# An antibody interface around a tyrosine of ThiS

A tyrosine projecting from a short helix was the most distinctive residue of this site on ThiS, a bacterial thiamine biosynthesis protein. The binder was an antibody Fv, varied by one mutation at each step and compared with the working design, the best variant up to that point. All structures and effects described here came from computation, and none from experiment.

Target sequence: MKLTVKLIGPLIYEGGFSEKALTLPGPMTAGELSAYVKIDKKRPTIITRNGKAVAAGDQLKDGDRVVISHIYSGG

Starting design: VH: QVQLVQSGAEVKKPGASVKVSCKAFGYTFTDHVIHWVRQAPGQGLEWVGWINPNNGNTYYAQKFQGRVTMTRDTSISTAYMELSRLRSDDTAVYYCARLDELDDQLYFAVWGQGTMVTVSS VL: DIQMTQSPSSVSASVGDRVTIACRASQDVGTPVNWYQQRPGKAPQLLIYAASRLQSGVPSRFSGSGSGTDFTLTINSLQPEDFATYYCQQYNLLPFTFGGGTKLEIK

Co-folded model of the target and the binder:
């Protein structure tokens, strides 16, 4: 399964990339992809699939563009 | 006070290596990524790469792949940049800069004073 | 890599003038763009982050705007201490890249 992943802000430093085309070993959910790219599962994130927010259990499809960003508490 | 203090100026011959240090003061060293940026005389800023002091992860600009190594020693709150196989066009001031963040925004508000590295035969 | 193109490369202006410096990204970077001031012999200093947010301690005569590919830095009442070189920098994608700089000379 091939897809594009973009990391926002400080997640770049956890994952070691800003945007990357990935060929995955098989089907994955959004949460599984986050772990696959080494984002700490304790870190609250927003994941979008082709511009729309998804839950960690939502299935990804070939050709998806996935964006992972960090949730910060407001001041 | 938060600051970064770099090692002194270096004069090197082509083919040698240089290792520049960047010592952090006034904050928790492992909480902030350190970037390295250089500036040739009379020229603009050129990004070299970064090191995450917490885990040792690095990212190098493609231009420097294979010639640069960034390390850190957390016991003395110091980051290092080593550049090998020096050429005359590596002559520059080398800065370390602390990555700051606020609400996913990234910027460099704290810079070292710079280290002049001169490469001449 | 994202190229950041600054214009003009240099500008001369008088105290009290309004100066505008442009920065263009080679592709859409959204708002992850910073502006730095560098005085001769000194390290850069942050002025603006996220295209338009003023860093603490920076005078209100400085402002930034833009999103996508076109960004500006404006100095509304040029002061003698504003003689410096100005750099934009994107942080949307690695490698992070700087503009070539704009040298501001005060007459």
């Amino acid at each position: 399964m091939k897809l594009t992943v973009k990391l926002i802000g400080p997640l770049i430093y956890e994952g070691g990339f800003s945007e990357k085309a990935l060929t995955l070993p098989g089907p994955m959910t959004a949460g599984e992809l986050s772990a696959y790219v080494k984002i700490d599962k304790k870190r609250p994130t927003i994941i979008t699939r082709n511009g729309k927010a998804v839950a960690a259990g939502d299935q990804l499809k070939d050709g998806d563009r996935v964006v992972i960003s960090h949730i910060y508490s407001g001041g | 006070q938060v600051q970064l203090v770099q090692s002194g100026a270096e004069v090197k011959k082509p083919g040698a290596s240089v290792k520049v240090s960047c010592k952090a003061f006034g904050y928790t060293f492992t909480d902030h990524v350190i970037h390295w940026v250089r500036q040739a005389p009379g020229q603009g800023l050129e990004w070299v790469g970064w090191i995450n002091p917490n885990n040792g992860n690095t990212y190098y600009a493609q231009k420097f792949q294979g010639r640069v190594t960034m390390t850190r020693d957390t016991s003395i709150s110091t980051a290092y940049m080593e550049l090998s196989r020096l050429r005359s066009d590596d002559t520059a001031v080398y800065y370390c800069a602390r990555l700051d963040e606020l609400d996913d925004q990234l910027y460099f508000a704290v810079w070292g004073q710079g280290t002049m590295v001169t490469v001449s035969s | 890599d994202i190229q950041m193109t600054q214009s003009p490369s240099s500008v001369s202006a008088s105290v009290g003038d309004r100066v505008t410096i442009a920065c263009r990204a080679s592709q859409d970077v959204g708002t992850p763009v910073n502006w730095y001031q560098q005085r001769p012999g000194k390290a850069p200093q942050l002025l603006i982050y996220a295209a338009s947010r003023l860093q603490s301690g920076v005078p209100s005569r400085f402002s930034g705007s833009g999103s996508g590919t076109d960004f500006t830095l404006t100095i509304n009442s040029l002061q003698p201490e504003d003689f410096a070189t100005y750099y934009c920098q994107q942080y949307n994608l690695l490698p992070f890249t700087f503009g070539g700089g704009t040298k501001l000379e005060i007459k």

Residues were numbered sequentially along each chain, without an antibody numbering scheme. In the starting model, heavy-chain Val33, His35, Trp50, Leu99 and Leu106 and light-chain Phe96 surrounded that tyrosine, target Tyr13, and His35 also formed a hydrogen bond with it. CDR-H3 reached across target Ile8, Gly9, Pro10 and Tyr72, while CDR-L3 met target Lys6, Ile12, Phe17 and Ser18.

## The rim at CDR-H2 and CDR-L1

In the first step, the heavy-chain Y59K mutation was predicted to hurt binding severely. Tyr59, in CDR-H2, had only grazed target Gly16, and with lysine there the complex could not be modelled with confidence. An aromatic ring can lie against the exposed backbone of a glycine, but so faint a contact did not explain so large a loss. The starting sequence remained the working design.

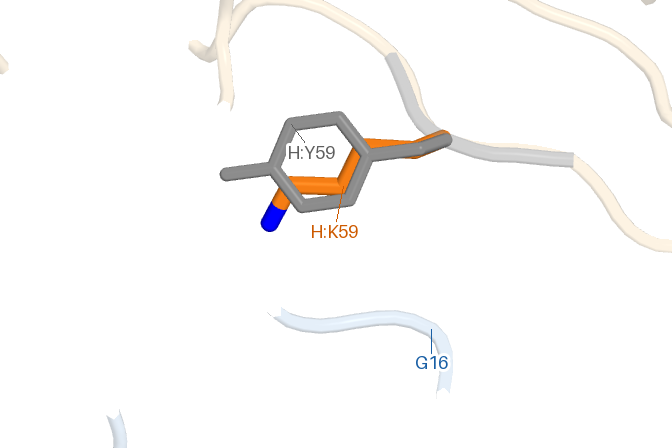
Heavy-chain Y59K near target Gly16, laid onto the earlier design's pose, with the old side chain in gray, the new one in orange and the target in blue. The close-ups each come from a single predicted structure, whose polar contacts are dashed; a bond that most other predictions lack is treated as absent in the text.

With light-chain P32E engineered into the binder, the target was predicted to find it a much tighter partner. Pro32, in CDR-L1, had made no consistent contact, and the glutamate merely brushed target Ile8. Elsewhere, heavy-chain Glu101 gained a salt bridge with target Arg43, and heavy-chain Asp104 gained packing against target Gly9 and a hydrogen bond to target His70. Light-chain Asn92 lost its hydrogen bond to target Lys6. The benefit may therefore have been indirect, with removal of the rigid proline letting neighbouring loops settle differently. P32E was carried forward.

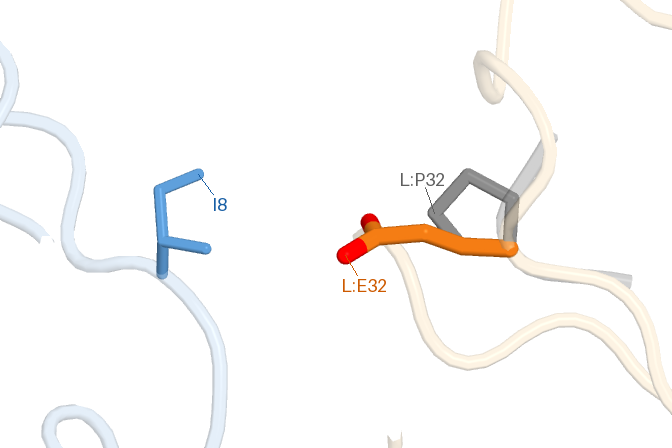
Light-chain P32E beside target Ile8.

## CDR-H3 and CDR-H1 around the target helix

Heavy-chain L106Y was a probable impairment of binding, and a large one. Leu106, in CDR-H3, had rested against target Gly9, Pro10 and Tyr13, whereas the tyrosine variant had no reliable placement on the target. The space at the start of the helix may have suited a branched aliphatic side chain better than a longer, rigid ring with a polar tip. Leucine was retained.

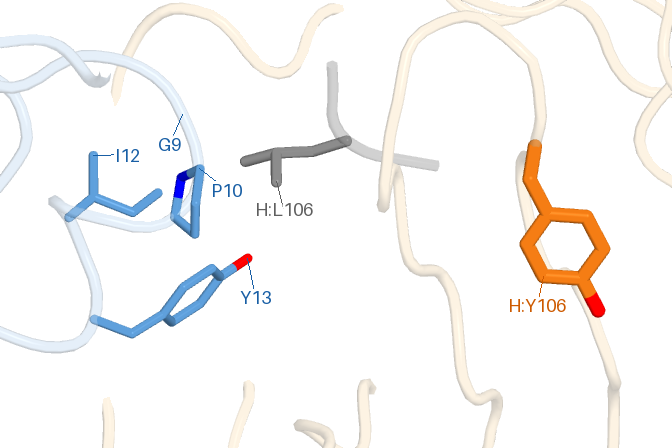
Heavy-chain L106Y, laid onto the earlier design's pose, with target Gly9, Pro10, Ile12 and Tyr13.

With heavy-chain L99Y, computed binding came out weaker than for the working design. Both side chains at this CDR-H3 position packed against target Tyr13. Further along the loop, however, heavy-chain Asp104 gave up its packing against target Gly9 and Pro10 and a hydrogen bond to His70, engaging target Tyr72 instead. This suggested that the loop had shifted to accommodate the larger ring, and the mutation was set aside.

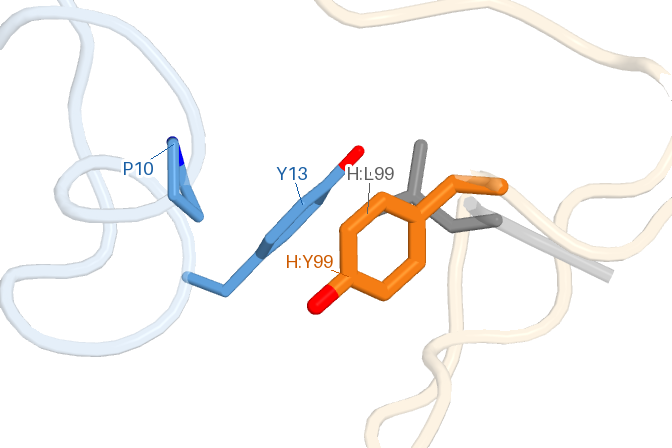
Heavy-chain L99Y with target Pro10 and Tyr13.

Heavy-chain D104L, when placed in the working design, seemed unfavorable to predicted binding. Asp104 had lain against target Ile8, Gly9, Pro10 and His70, hydrogen bonding to both the backbone and the side chain of the histidine. Leucine touched target Pro10, His70 and Tyr72 but made neither bond. The salt bridge from heavy-chain Glu101 to target Arg43 also disappeared, although light-chain Asn92 regained its bond to target Lys6. In this background the exchange apparently cost more than it returned, and aspartate stayed.

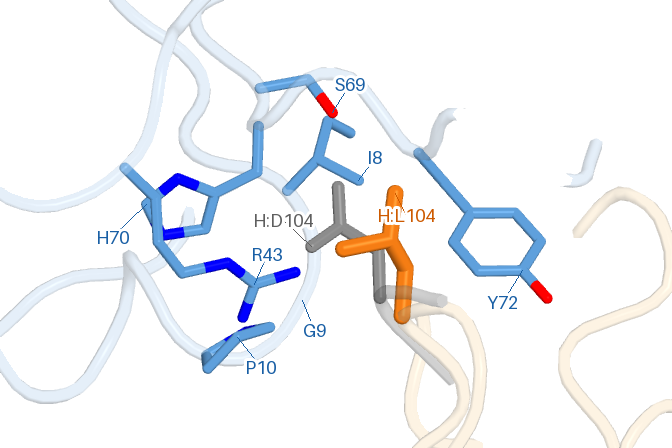
Heavy-chain D104L among target Ile8, Gly9, Pro10, Arg43, His70 and Tyr72.

The heavy-chain V33N mutation greatly hurt modelled binding. Val33, in CDR-H1, had formed part of the wall around target Tyr13, and the asparagine variant yielded no dependable model of the complex. The two side chains are similar in size, so polarity was the likelier cause: an amide is costly to bury without hydrogen-bonding partners. The working design kept its valine.

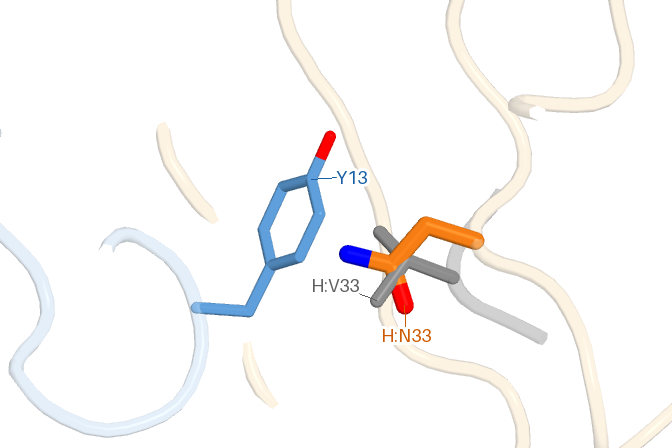
Heavy-chain V33N next to target Tyr13.

A binder carrying heavy-chain E101Y was expected to be a looser partner for the target. Glu101, in CDR-H3, had combined packing against target Pro10 with the salt bridge to Arg43, and tyrosine preserved only the packing. Heavy-chain Asp104 also picked up target Tyr72 while losing its packing against Pro10 and His70 and its bond to the His70 backbone. Either the missing charge or the added bulk could have been responsible. The mutation was not kept.

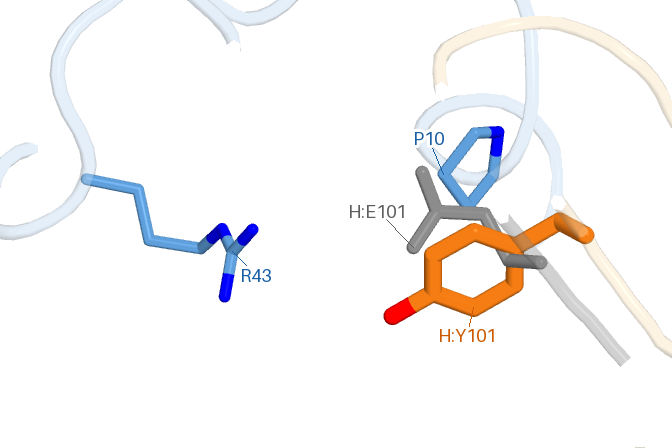
Heavy-chain E101Y with target Pro10 and Arg43.

Heavy-chain D104N was probably a wash for predicted binding. Asparagine kept the contact with target Ile8 and the hydrogen bond to the His70 backbone, and it traded the aspartate's other contacts for packing against target Tyr72. Heavy-chain Glu101 left target Arg43 for Tyr72, while heavy-chain Asp103 lost its contact with that ring. The loop appeared to have more than one arrangement of similar worth, and the working design was left unchanged.

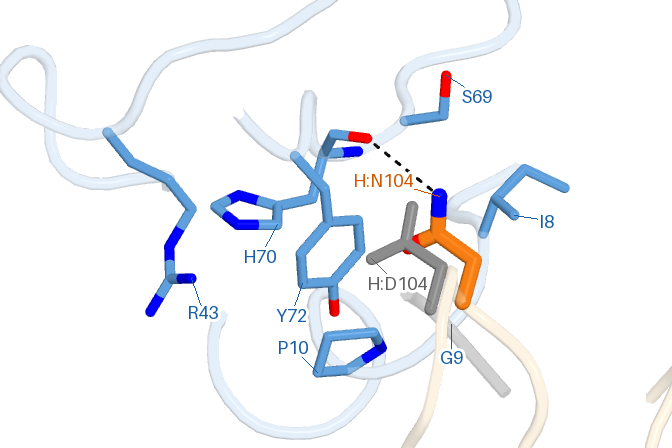
Heavy-chain D104N among target Ile8, Gly9, Pro10, Arg43, His70 and Tyr72.

## The CDR-L3 and CDR-H2 flanks

With light-chain L93S, modelled binding came out far weaker than for the working design. Leu93, in CDR-L3, had made only glancing contact with target Lys6, Ser18 and Glu19, and serine still skimmed the first two. However, light-chain Phe96 no longer packed against target Ile12, nor heavy-chain Asp104 against target Gly9. The leucine's own contacts did not account for the size of the effect, and it may have served to support the shape of the loop. It was retained.

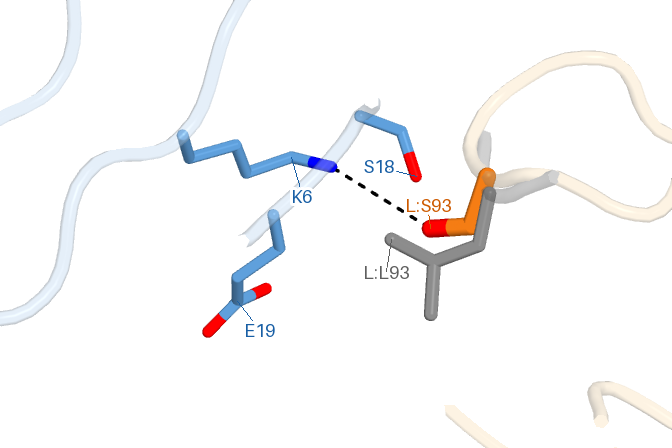
Light-chain L93S facing target Lys6, Ser18 and Glu19.

Placed in the working design, heavy-chain N52K appeared favorable to computed binding. Asn52, in CDR-H2, had scarcely reached target Tyr13, whereas lysine packed against that residue and hydrogen bonded to its backbone. Its greater length plausibly extended the enclosure of the tyrosine. Heavy-chain Asp104 meanwhile took over the salt bridge with target Arg43 from Glu101 and withdrew from target Ile8 and Gly9, and light-chain Asn92 recovered its bond to target Lys6. N52K joined P32E in the working design.

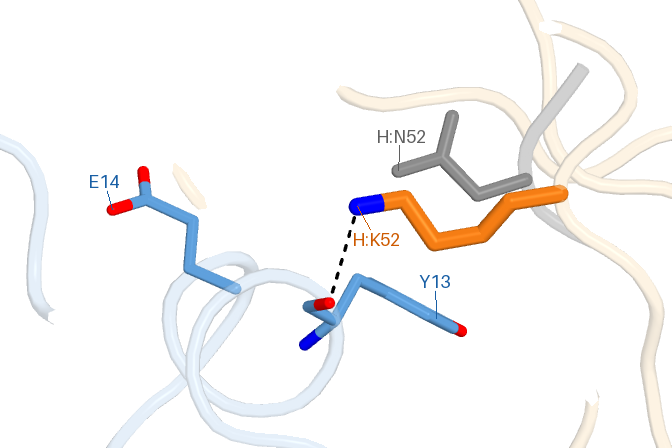
Heavy-chain N52K with target Tyr13 and Glu14.

## The base and tip of CDR-H3

The heavy-chain L99Y mutation, repeated with Lys52 present, was predicted to hurt binding badly. Tyrosine again packed against target Tyr13 as leucine had, and this time no contacts changed elsewhere. The contacts thus offered no explanation, although crowding at the base of the loop would fit the losses in both backgrounds. The variant was dropped.

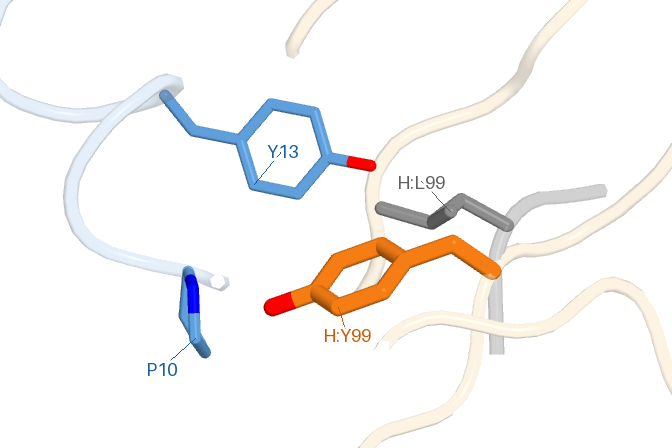
Heavy-chain L99Y beside target Pro10 and Tyr13.

When heavy-chain D104L was engineered into the Lys52 design, the model made it an essentially unchanged partner for the target. Here aspartate had packed against target Pro10, His70 and Ser73, with a salt bridge to Arg43 and a hydrogen bond to His70. Leucine offered only packing, against target Pro10, His70 and Tyr72, and light-chain Asn92 lost a backbone hydrogen bond to target Lys6. The earlier penalty for this mutation evidently depended on the rest of the interface. With no gain to show, it was not adopted.

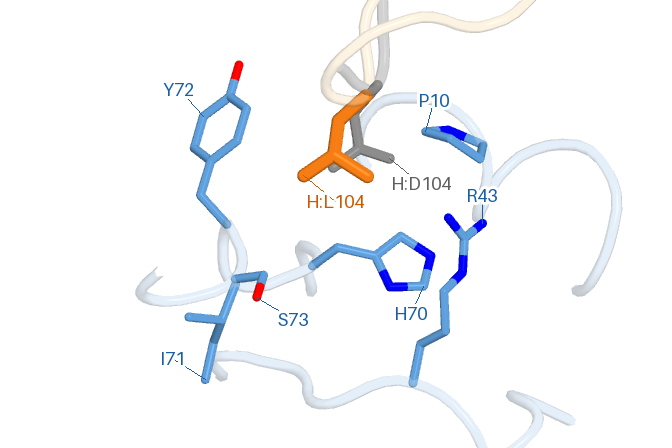
Heavy-chain D104L among target Pro10, Arg43, His70, Tyr72 and Ser73.

Heavy-chain D104S probably made no difference to modelled binding. Of the aspartate's contacts, the small serine kept only the one with target Pro10, but heavy-chain Glu101 resumed the salt bridge with target Arg43. One acidic residue of the loop seemed able to stand in for the other, which may have cushioned the loss. Asp104 remained in place.

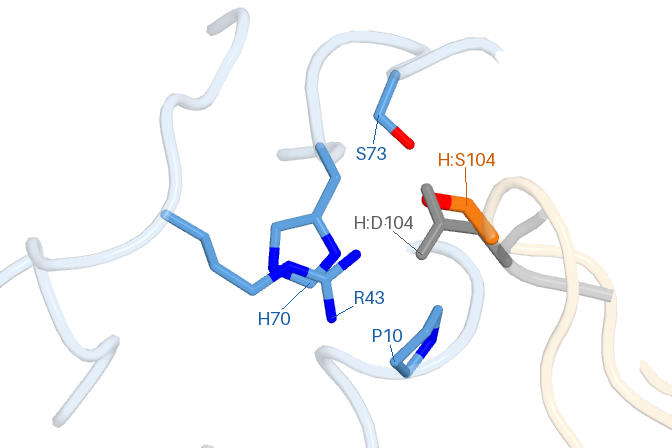
Heavy-chain D104S with target Pro10, Arg43, His70 and Ser73.

With heavy-chain L99V, predicted binding came out stronger than for the working design. Valine, one carbon smaller than leucine, still packed against target Tyr13. The salt bridge with target Arg43 passed from heavy-chain Asp104 to Glu101, and Asp104 gained a hydrogen bond to the backbone of target His70. Together with the two tyrosine variants, this suggested that a compact side chain left more room for the loop to seat against the target. L99V was carried forward.

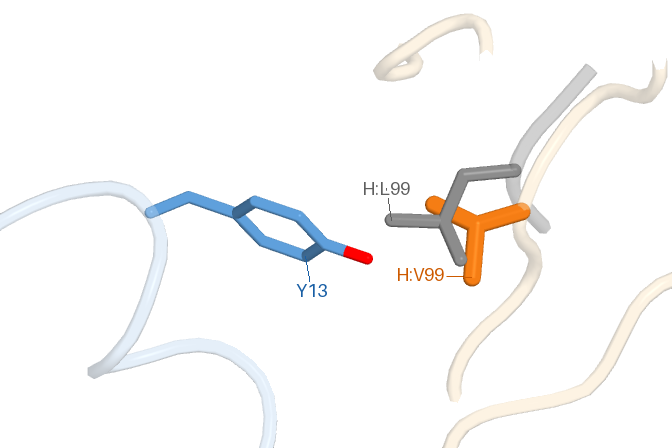
Heavy-chain L99V next to target Tyr13.

## Side chains bordering target Tyr13

Heavy-chain L106D, introduced into this design, appeared strongly unfavorable to computed binding. Leucine had covered target Gly9, Pro10 and Tyr13, while aspartate reached only the tyrosine. Other CDR-H3 contacts were lost as well: the Glu101 salt bridge with target Arg43, the Asp103 packing against target Tyr72 and the Asp104 bond to the target His70 backbone. A short, charged side chain presumably matched this nonpolar patch poorly, and the earlier tyrosine variant implied that shape mattered too. Leu106 was kept.

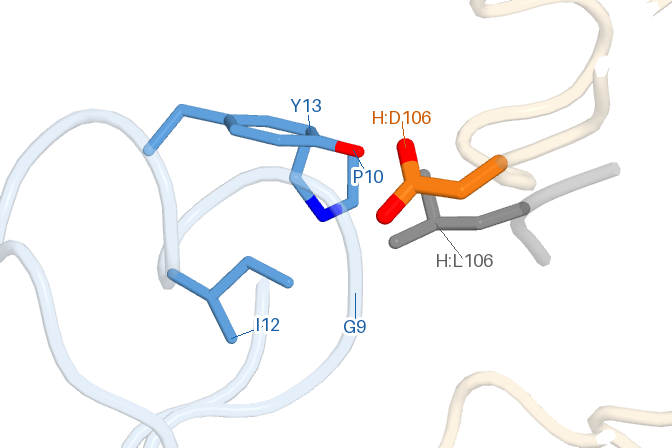
Heavy-chain L106D with target Gly9, Pro10, Ile12 and Tyr13.

The heavy-chain K52Y mutation was neutral for predicted binding. Tyrosine preserved the packing against target Tyr13 but not the hydrogen bond to its backbone. Heavy-chain Trp50 and Tyr59 lost their packing against target Ile12 and Gly16, respectively, while heavy-chain Asp104 gained target Gly9. Since lysine and tyrosine fared alike, reaching Tyr13 may have mattered more than the charge or the hydrogen bond. Lysine stayed.

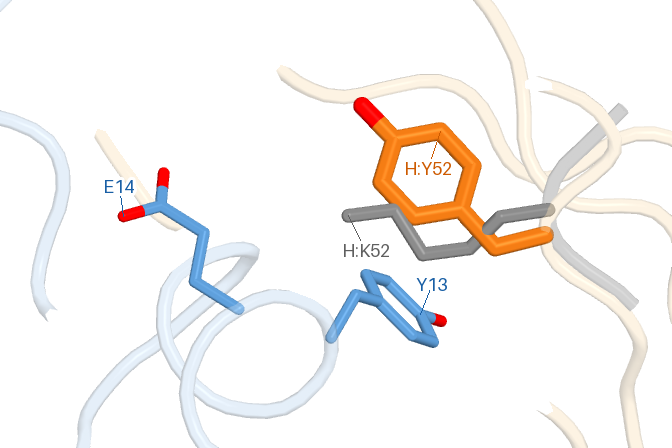
Heavy-chain K52Y with target Tyr13 and Glu14.

## The interface as a whole

The best design of the series combined light-chain P32E with heavy-chain N52K and L99V. Its predicted binding was far better than that of the starting design, and its interface was modelled with confidence.

Final design: VH: QVQLVQSGAEVKKPGASVKVSCKAFGYTFTDHVIHWVRQAPGQGLEWVGWIKPNNGNTYYAQKFQGRVTMTRDTSISTAYMELSRLRSDDTAVYYCARVDELDDQLYFAVWGQGTMVTVSS VL: DIQMTQSPSSVSASVGDRVTIACRASQDVGTEVNWYQQRPGKAPQLLIYAASRLQSGVPSRFSGSGSGTDFTLTINSLQPEDFATYYCQQYNLLPFTFGGGTKLEIK

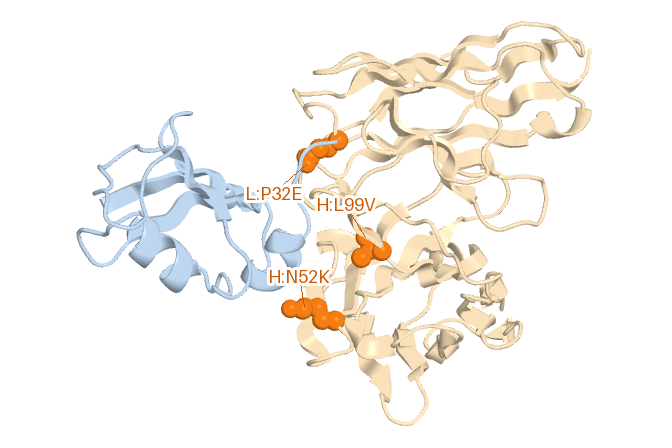
The whole final complex, with the target in pale blue, the binder in pale orange and the side chains that differ from the start as orange spheres.

The predictions favored a close, largely nonpolar enclosure of target Tyr13. On the heavy chain this meant valine at positions 33 and 99, leucine at 106, and a side chain at 52 long enough to reach the tyrosine, with lysine and tyrosine serving about equally. Heavy-chain His35 and Trp50 and light-chain Asn92, Leu94 and Phe96 also carried contacts, but they were never varied.

Toward target Arg43 and His70, the models preferred glutamate to tyrosine at heavy-chain position 101. Position 104 was more tolerant, although no replacement surpassed aspartate and leucine was costly in one background. At the rim, the predictions favored light-chain Glu32 and Leu93 and heavy-chain Tyr59, each of which mattered more than its sparse contacts suggested.

The changes to avoid, by these predictions, were bulky rings at heavy-chain positions 99 and 106, polar or charged replacements for heavy-chain Val33 and Leu106, and, at the rim, lysine at heavy-chain position 59 or serine at light-chain position 93.